Designing a nanobody against a nuclear transport factor 2 family protein

Target, a nuclear transport factor 2 family protein from Actinomycetes (possibly a single domain): MSETDELAQLGATVEALAAKVRALEDQVEIAQLVAQYGPAVDSGSGEAAAALWTEDGVFDAIPHLRMEGRDGIVGMVHGSGHQSVIHNGCGHVLTAPHVVVDGDHATGRSHALHLRWDAEAGRFWVFQVSANTWRWVRT

Starting nanobody, numbered sequentially along its chain: QVQLVESGGGLVQPGGSLRLSCAASRSIEGLLSVGWYRQAPGKERESVASHLGDSYTYYADSVKGRFTISRDNAKNTVYLQMNSLKPEDTAVYYCTTYDEMTGEASWGQGTQVTVSS

Modelled complex:
Amino acid sequence: MSETDELAQLGATVEALAAKVRALEDQVEIAQLVAQYGPAVDSGSGEAAAALWTEDGVFDAIPHLRMEGRDGIVGMVHGSGHQSVIHNGCGHVLTAPHVVVDGDHATGRSHALHLRWDAEAGRFWVFQVSANTWRWVRT
Amino acid sequence: QVQLVESGGGLVQPGGSLRLSCAASRSIEGLLSVGWYRQAPGKERESVASHLGDSYTYYADSVKGRFTISRDNAKNTVYLQMNSLKPEDTAVYYCTTYDEMTGEASWGQGTQVTVSS
Repeated sequence: MSETDELAQLGATVEALAAKVRALEDQVEIAQLVAQYGPAVDSGSGEAAAALWTEDGVFDAIPHLRMEGRDGIVGMVHGSGHQSVIHNGCGHVLTAPHVVVDGDHATGRSHALHLRWDAEAGRFWVFQVSANTWRWVRT
Repeated sequence: QVQLVESGGGLVQPGGSLRLSCAASRSIEGLLSVGWYRQAPGKERESVASHLGDSYTYYADSVKGRFTISRDNAKNTVYLQMNSLKPEDTAVYYCTTYDEMTGEASWGQGTQVTVSS
């Protein structure tokens, strides 16, 4: 094997390693995005929650709620209904998503546990479990 | 449980107008979502227009500029003003609410809108 062949193999190895690093970075970045949602909505931080979506992002809770764009998410979080939920005590705990990355796009599935405070019992309880489908894009 | 009753549907010519009303059995203040969905024959139900939280109004792209959602909280009533109607707007229109505090979603029985010459 010539020195030129060895350099070509090293170059191919570096590209393969770089691709693996990008794939791992995608998984970590998506996990970080998902992890931010619960704390943002539970603290009433509408702008922080909305920043997790693209400008044309969609939140769709079939069959009763659809939001397009960041303003819908800010409106939901800052609304008096959601603020009452926060003041009574709530938690949105999102499970780690199963993520499939395909180029600049990814899809995934997870659960979310919606917790509510029960003042009489002095504990949180599971109010609702949601099945979530996610779509992410690289920007 | 909130009961929702729609009215104002009917047959109208293309380019015409209708105003839908939805009377709620309880207050619609502070609900996370109050709005309208529609379902055409053989199609999935789709969101048309909604008030979300206190300050945000959603419209589907297919109705922007033609439909206007409004409400009268004192009457516990939600309206959908539909202008410049097209045959593609033919569907059963449903009033919906969602109360985040209770997790309760409510639906009316629907009102038929038919746009045909």

Every structure and binding effect here is computed, and none is measured.

1. Q: What verdict would you give G30A with Y56N, taking the starting nanobody as the reference? A: Unfavourable; predicted binding goes down. In the reference, G30 in CDR1 grazes target S80 and G81, while Y56 in CDR2 hydrogen-bonds to the target's E68 backbone and rests against its D71 and G72. The variant cannot be placed reliably on the target, so its contacts offer no explanation.

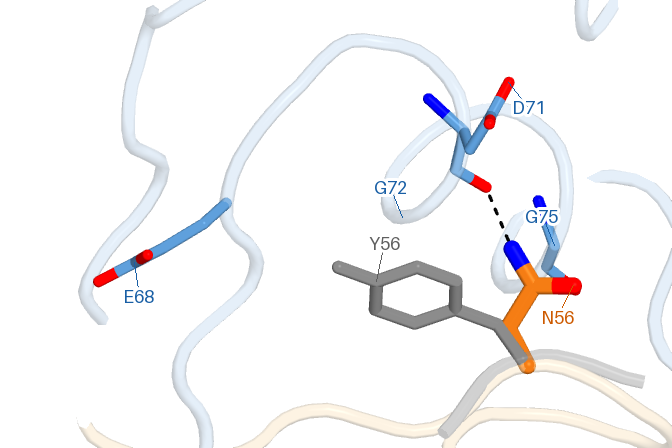
Y56N beside target E68, D71, G72 and G75, with the old side chain gray, the new one orange and target residues blue. In every panel, a dashed line is a polar contact in that particular model; the text counts only contacts that most of the models share.

2. Q: So if I introduce Y58D and E100S, does predicted binding go down? A: Yes, it drops. Y58 lies against target R66 and hydrogen-bonds to target E68, whereas D58 brings a negative charge near that glutamate. In CDR3, S100 keeps a backbone hydrogen bond to target R116 but loses target H82 and V85. Repulsion and shorter reach may both contribute.

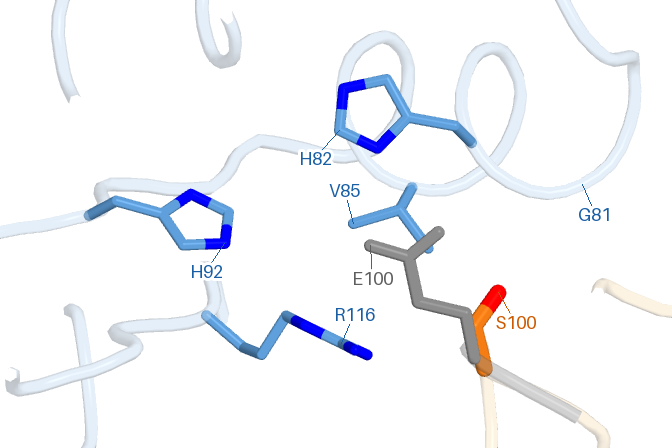
E100S with target H82, V85 and R116.

3. Q: How is predicted binding affected by G53A with M101E? A: It isn't, really, so the reference stays. A53, like the glycine, only brushes the target. E101 replaces methionine's packing against target S84 with a hydrogen bond and still meets target V85 and R116. Elsewhere, new contacts with target L65 and M67 may offset binder D54's looser hold on target G79 and S80.

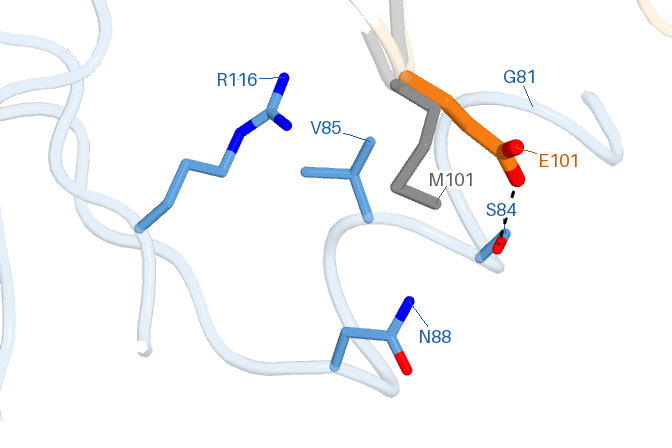
M101E with target S84, V85 and R116.

4. Q: Hypothetically, would G53N with D54I make this nanobody worse at binding, or better? A: Neither, by prediction, and we keep neither change. N53 finds no stable partner. I54 gives up aspartate's hydrogen bonds to target S80 and settles against target G72, G75 and M76. Other hydrogen bonds come and go, but added nonpolar packing plausibly balances the polar losses.

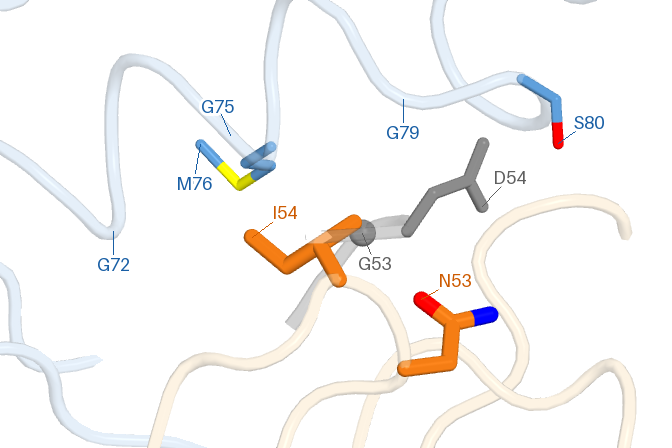
D54I and G53N with target G72, G75, M76, G79 and S80.

5. Q: How does the variant with Y58H and Y98F compare with the reference in predicted affinity? A: It matches closely, and the reference stands. H58 loses target R66 but preserves the hydrogen bond to target E68. F98 sits against target H64 as the tyrosine does, suggesting that the hydroxyl matters little there.

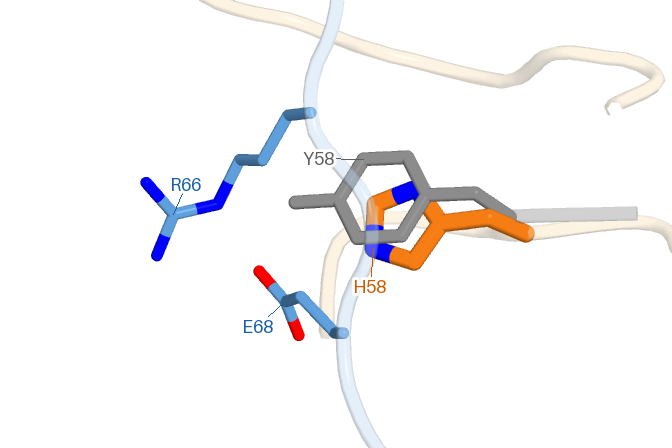
Y58H with target R66 and E68.

6. Q: Do L52F, D54E and E100S compromise binding relative to the reference? A: Yes, they are predicted to. F52 adds target R66 to leucine's contacts with target L65 and M67, and E54 keeps the hydrogen bonds to target S80. However, S100 again lets go of target H82 and V85, and binder Y58 loses its hydrogen bond to target E68. E100S is a recurring suspect, though it is not tested alone.

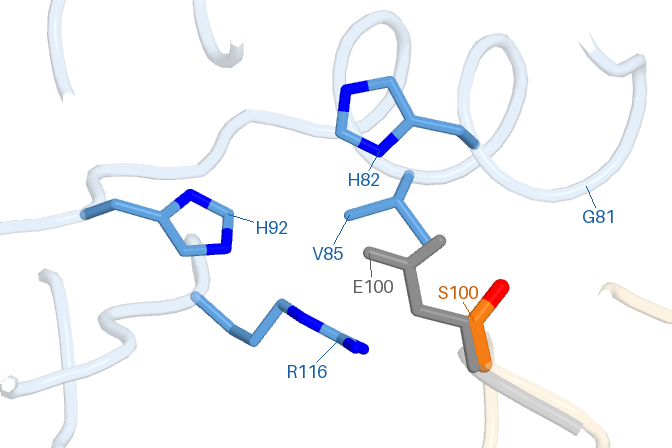
E100S with target G81, H82, V85 and R116.

7. Q: What is your verdict on Y56N, Y58S and A105G together? A: Favourable; predicted binding goes up, and all three enter the new reference. N56 hydrogen-bonds to the target's D71 backbone and touches its G75, while S58 takes over Y56's bond to the target's E68 backbone. G105 largely withdraws from target H64, which binder T96 and W107 now engage. Smaller side chains may let the surfaces settle together. Y56N also appears in the unfavourable round 1, so a change must be judged with its companions.

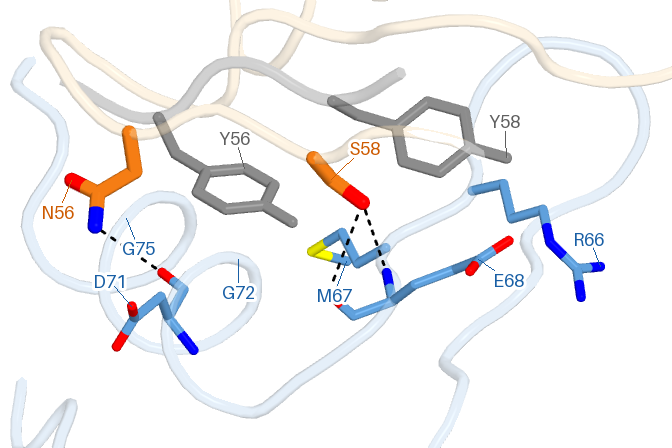
Y56N and Y58S with target R66, E68, D71 and G75.

8. Q: If I now introduce S33G, D54E and Y98F, does predicted binding go down? A: No, it holds steady, and the reference is unchanged. Binder position 33 only skims the target before and after. E54 reproduces aspartate's contacts with target G79 and S80, and F98 stays against target H64. These conservative replacements seem to do the same jobs.

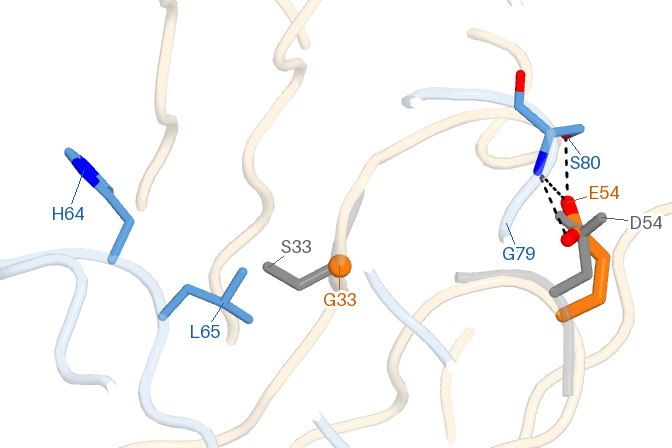
D54E and S33G with target H64, L65, G79 and S80.

9. Q: How is predicted binding affected by L32I, S50D and G103D? A: Negatively, and by a lot. L32 spans target L65 and M76, but I32 reaches only the latter. D50, like the serine, hardly meets target R66, so no salt bridge appears. D103 gains contact with target F127 and a hydrogen bond to target Q128. Poorer hydrophobic fit, or the cost of stripping water from new charges, could outweigh those gains.

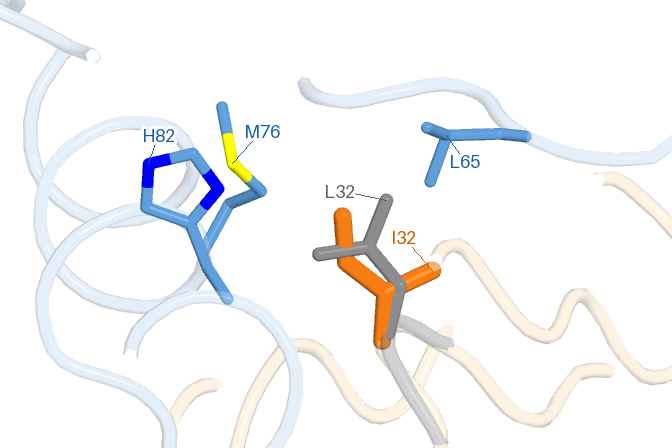
L32I with target L65, M76 and H82.

10. Q: Would S50Y with L52Y make the nanobody worse at binding, or better? A: Better, by prediction, and both join the reference. Where S50 only grazes target R66, Y50 lies along target H64, L65 and R66 and hydrogen-bonds to the target's P63 backbone. Y52 keeps leucine's contacts with target M67 and G72, adds target L65 and M76, and hydrogen-bonds to that glycine's backbone. Tyrosine probably suits this surface because its ring covers nonpolar groups while its hydroxyl finds exposed backbone.

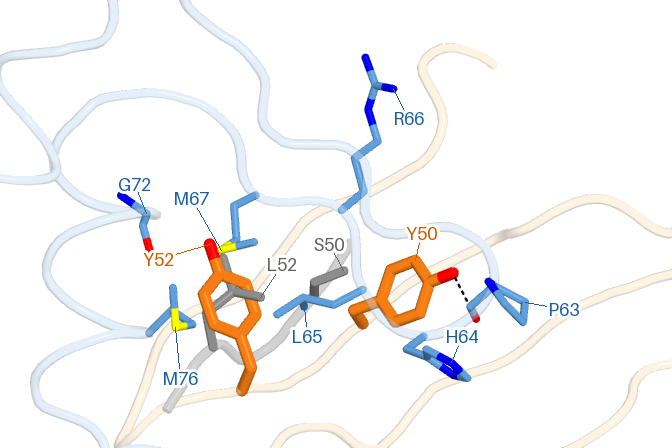
L52Y and S50Y with target P63 through M67, G72 and M76.

11. Q: How does the variant with G53R and E100F compare in predicted affinity? A: It falls far short of the reference. There, G53 sits lightly beside target G75 and G79, and E100 hydrogen-bonds to target H82. The variant yields no trustworthy bound arrangement, so crowding by arginine and loss of the polar contact are only guesses.

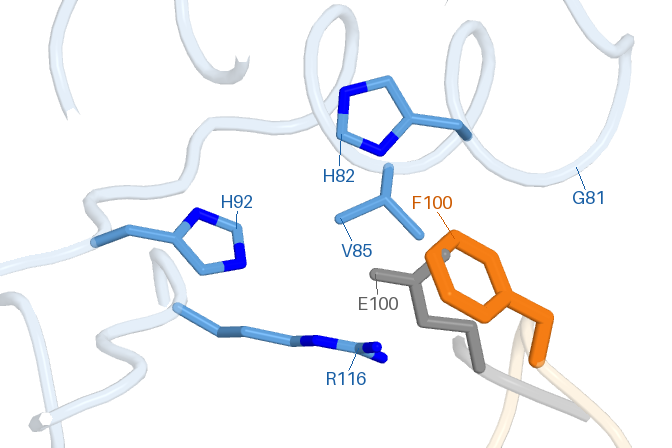
E100F with target H82, V85 and R116.

12. Q: Do Y52F and E100Y compromise binding? A: Yes, predicted binding weakens. Lacking the hydroxyl, F52 loses the hydrogen bond to target G72, and contact with target M76 goes too. Y100 keeps glutamate's partners and adds target G81 and H114. The missing hydroxyl may be responsible, or a ring may fit poorly at binder position 100 despite its extra contacts.

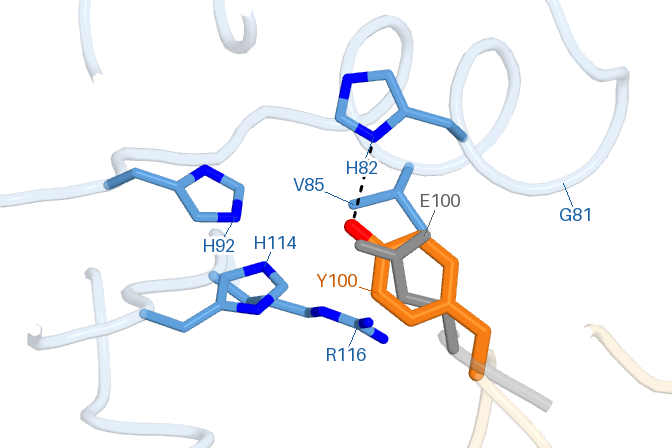
E100Y with target G81, H82, V85 and H114.

13. Q: What verdict would you give N56K with E100Q? A: Favourable; predicted binding rises, and this becomes the reference. K56 gives up asparagine's bond to the target's D71 backbone and leans on its G75. Q100 exchanges the hydrogen bond to target H82 for bonds to the target's G81 backbone and S84, retaining target V85 and R116. An amide can donate hydrogen bonds where a carboxylate cannot, which may help. Binder D54 also gains packing against target G79 and S80, and neither change can take sole credit.

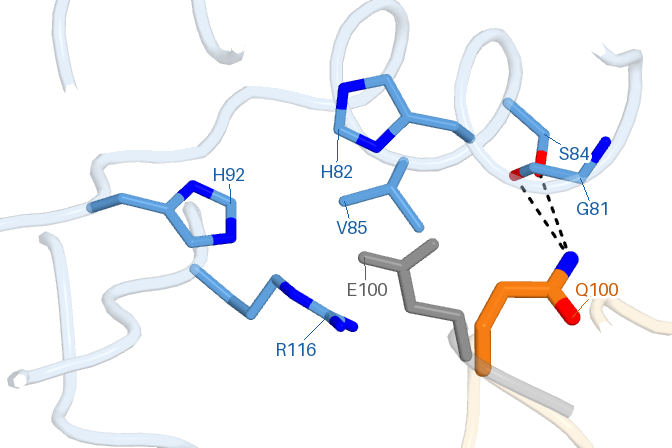
E100Q with target G81, H82, S84, V85 and R116.

14. Q: So if I introduce Y50H, S58T and Y98L, does predicted binding go down? A: Yes, it drops steeply. H50 hydrogen-bonds to the target's H64 backbone instead of its P63 backbone and loses tyrosine's packing against both residues. T58 keeps serine's contacts, and L98 still meets target H64. Binder L32 also loses target M76. Reduced aromatic cover around target P63 and H64 is a plausible cause.

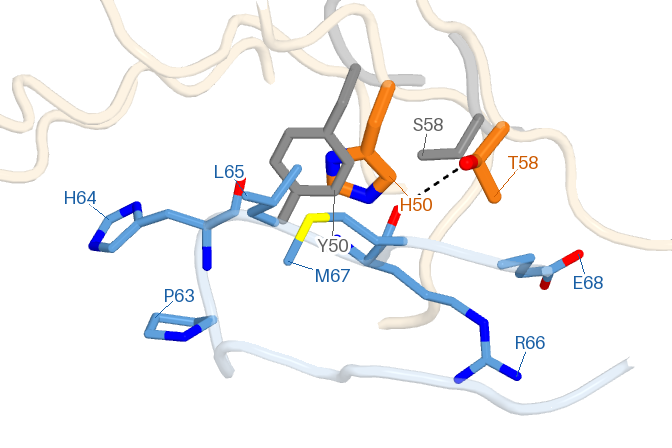
Y50H and S58T with target P63 through E68.

15. Q: How is predicted binding affected by G30L with G103D? A: Negatively. Both glycines make only glancing contact, whereas L30 presses against target S80 and D103 engages target F127 and Q128. Meanwhile, binder Y52 and Q100 lose their hydrogen bonds to the backbones of target G72 and G81, respectively. The added bulk may nudge the nanobody away from more valuable contacts.

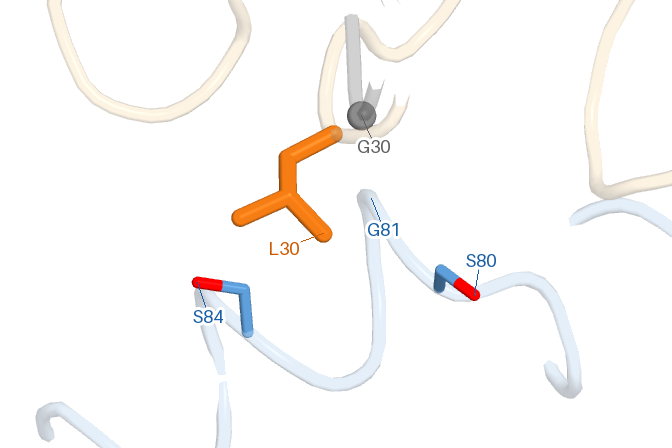
G30L with target S80, G81 and S84.

16. Q: Hypothetically, would D54N with S58Y make binding worse or better? A: Much worse, according to the prediction. N54 keeps the hydrogen bonds to target S80 but no longer nestles against it or target G79. Y58 trades serine's bond to the target's R66 backbone for packing against that residue. Binder Y50 loses packing against target P63 and R66, and binder Y52 loses its bond to target G72. A ring at position 58 may crowd these tyrosines, although the lost charge at 54 could also matter.

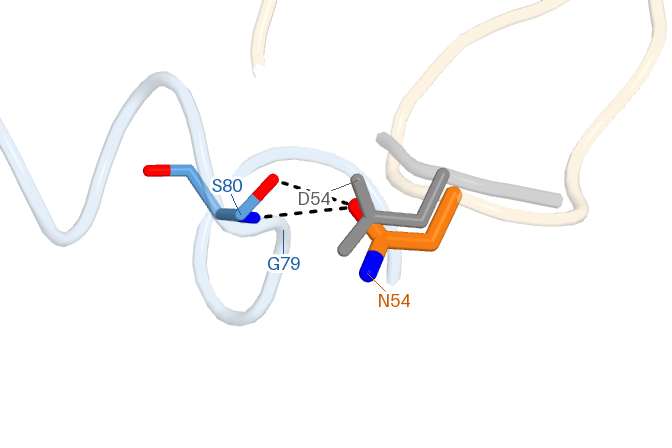
D54N with target G79 and S80.

The best design is the reference from round 13. It carries S50Y, L52Y, Y56K, Y58S, E100Q and A105G, has a confidently modelled interface, and is predicted to bind far better than the starting nanobody.

Final sequence: QVQLVESGGGLVQPGGSLRLSCAASRSIEGLLSVGWYRQAPGKERESVAYHYGDSKTSYADSVKGRFTISRDNAKNTVYLQMNSLKPEDTAVYYCTTYDQMTGEGSWGQGTQVTVSS

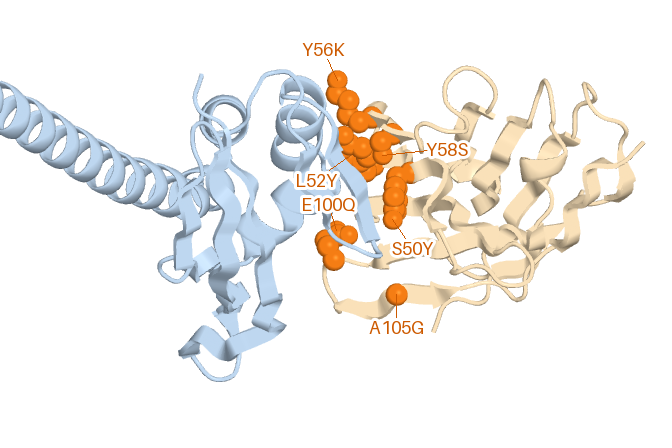
The final complex, with the target pale blue, the binder pale orange and side chains that differ from the start as orange spheres.

What does this target want from a binder? The predictions favour tyrosines at binder positions 50 and 52, covering target P63 through M67, G72 and M76 while bonding to backbone. Beside them, they favour a small polar S58, K56 against target G75, and an acidic residue at 54 facing target S80. In CDR3, they favour Q100 reaching target G81, S84 and V85, with M101 alongside and an aromatic residue at 98 against target H64. Binder L32 covers target L65 and M76, and framework Y37 and W107 meet target P63.

The predictions disfavour designs with isoleucine at binder position 32, aspartate or histidine at 50, phenylalanine at 52, arginine at 53, aspartate or a restored tyrosine at 58, serine or an aromatic ring at 100, or replacements for G30 and G103. Because every round combines changes, these preferences for individual positions remain inferences.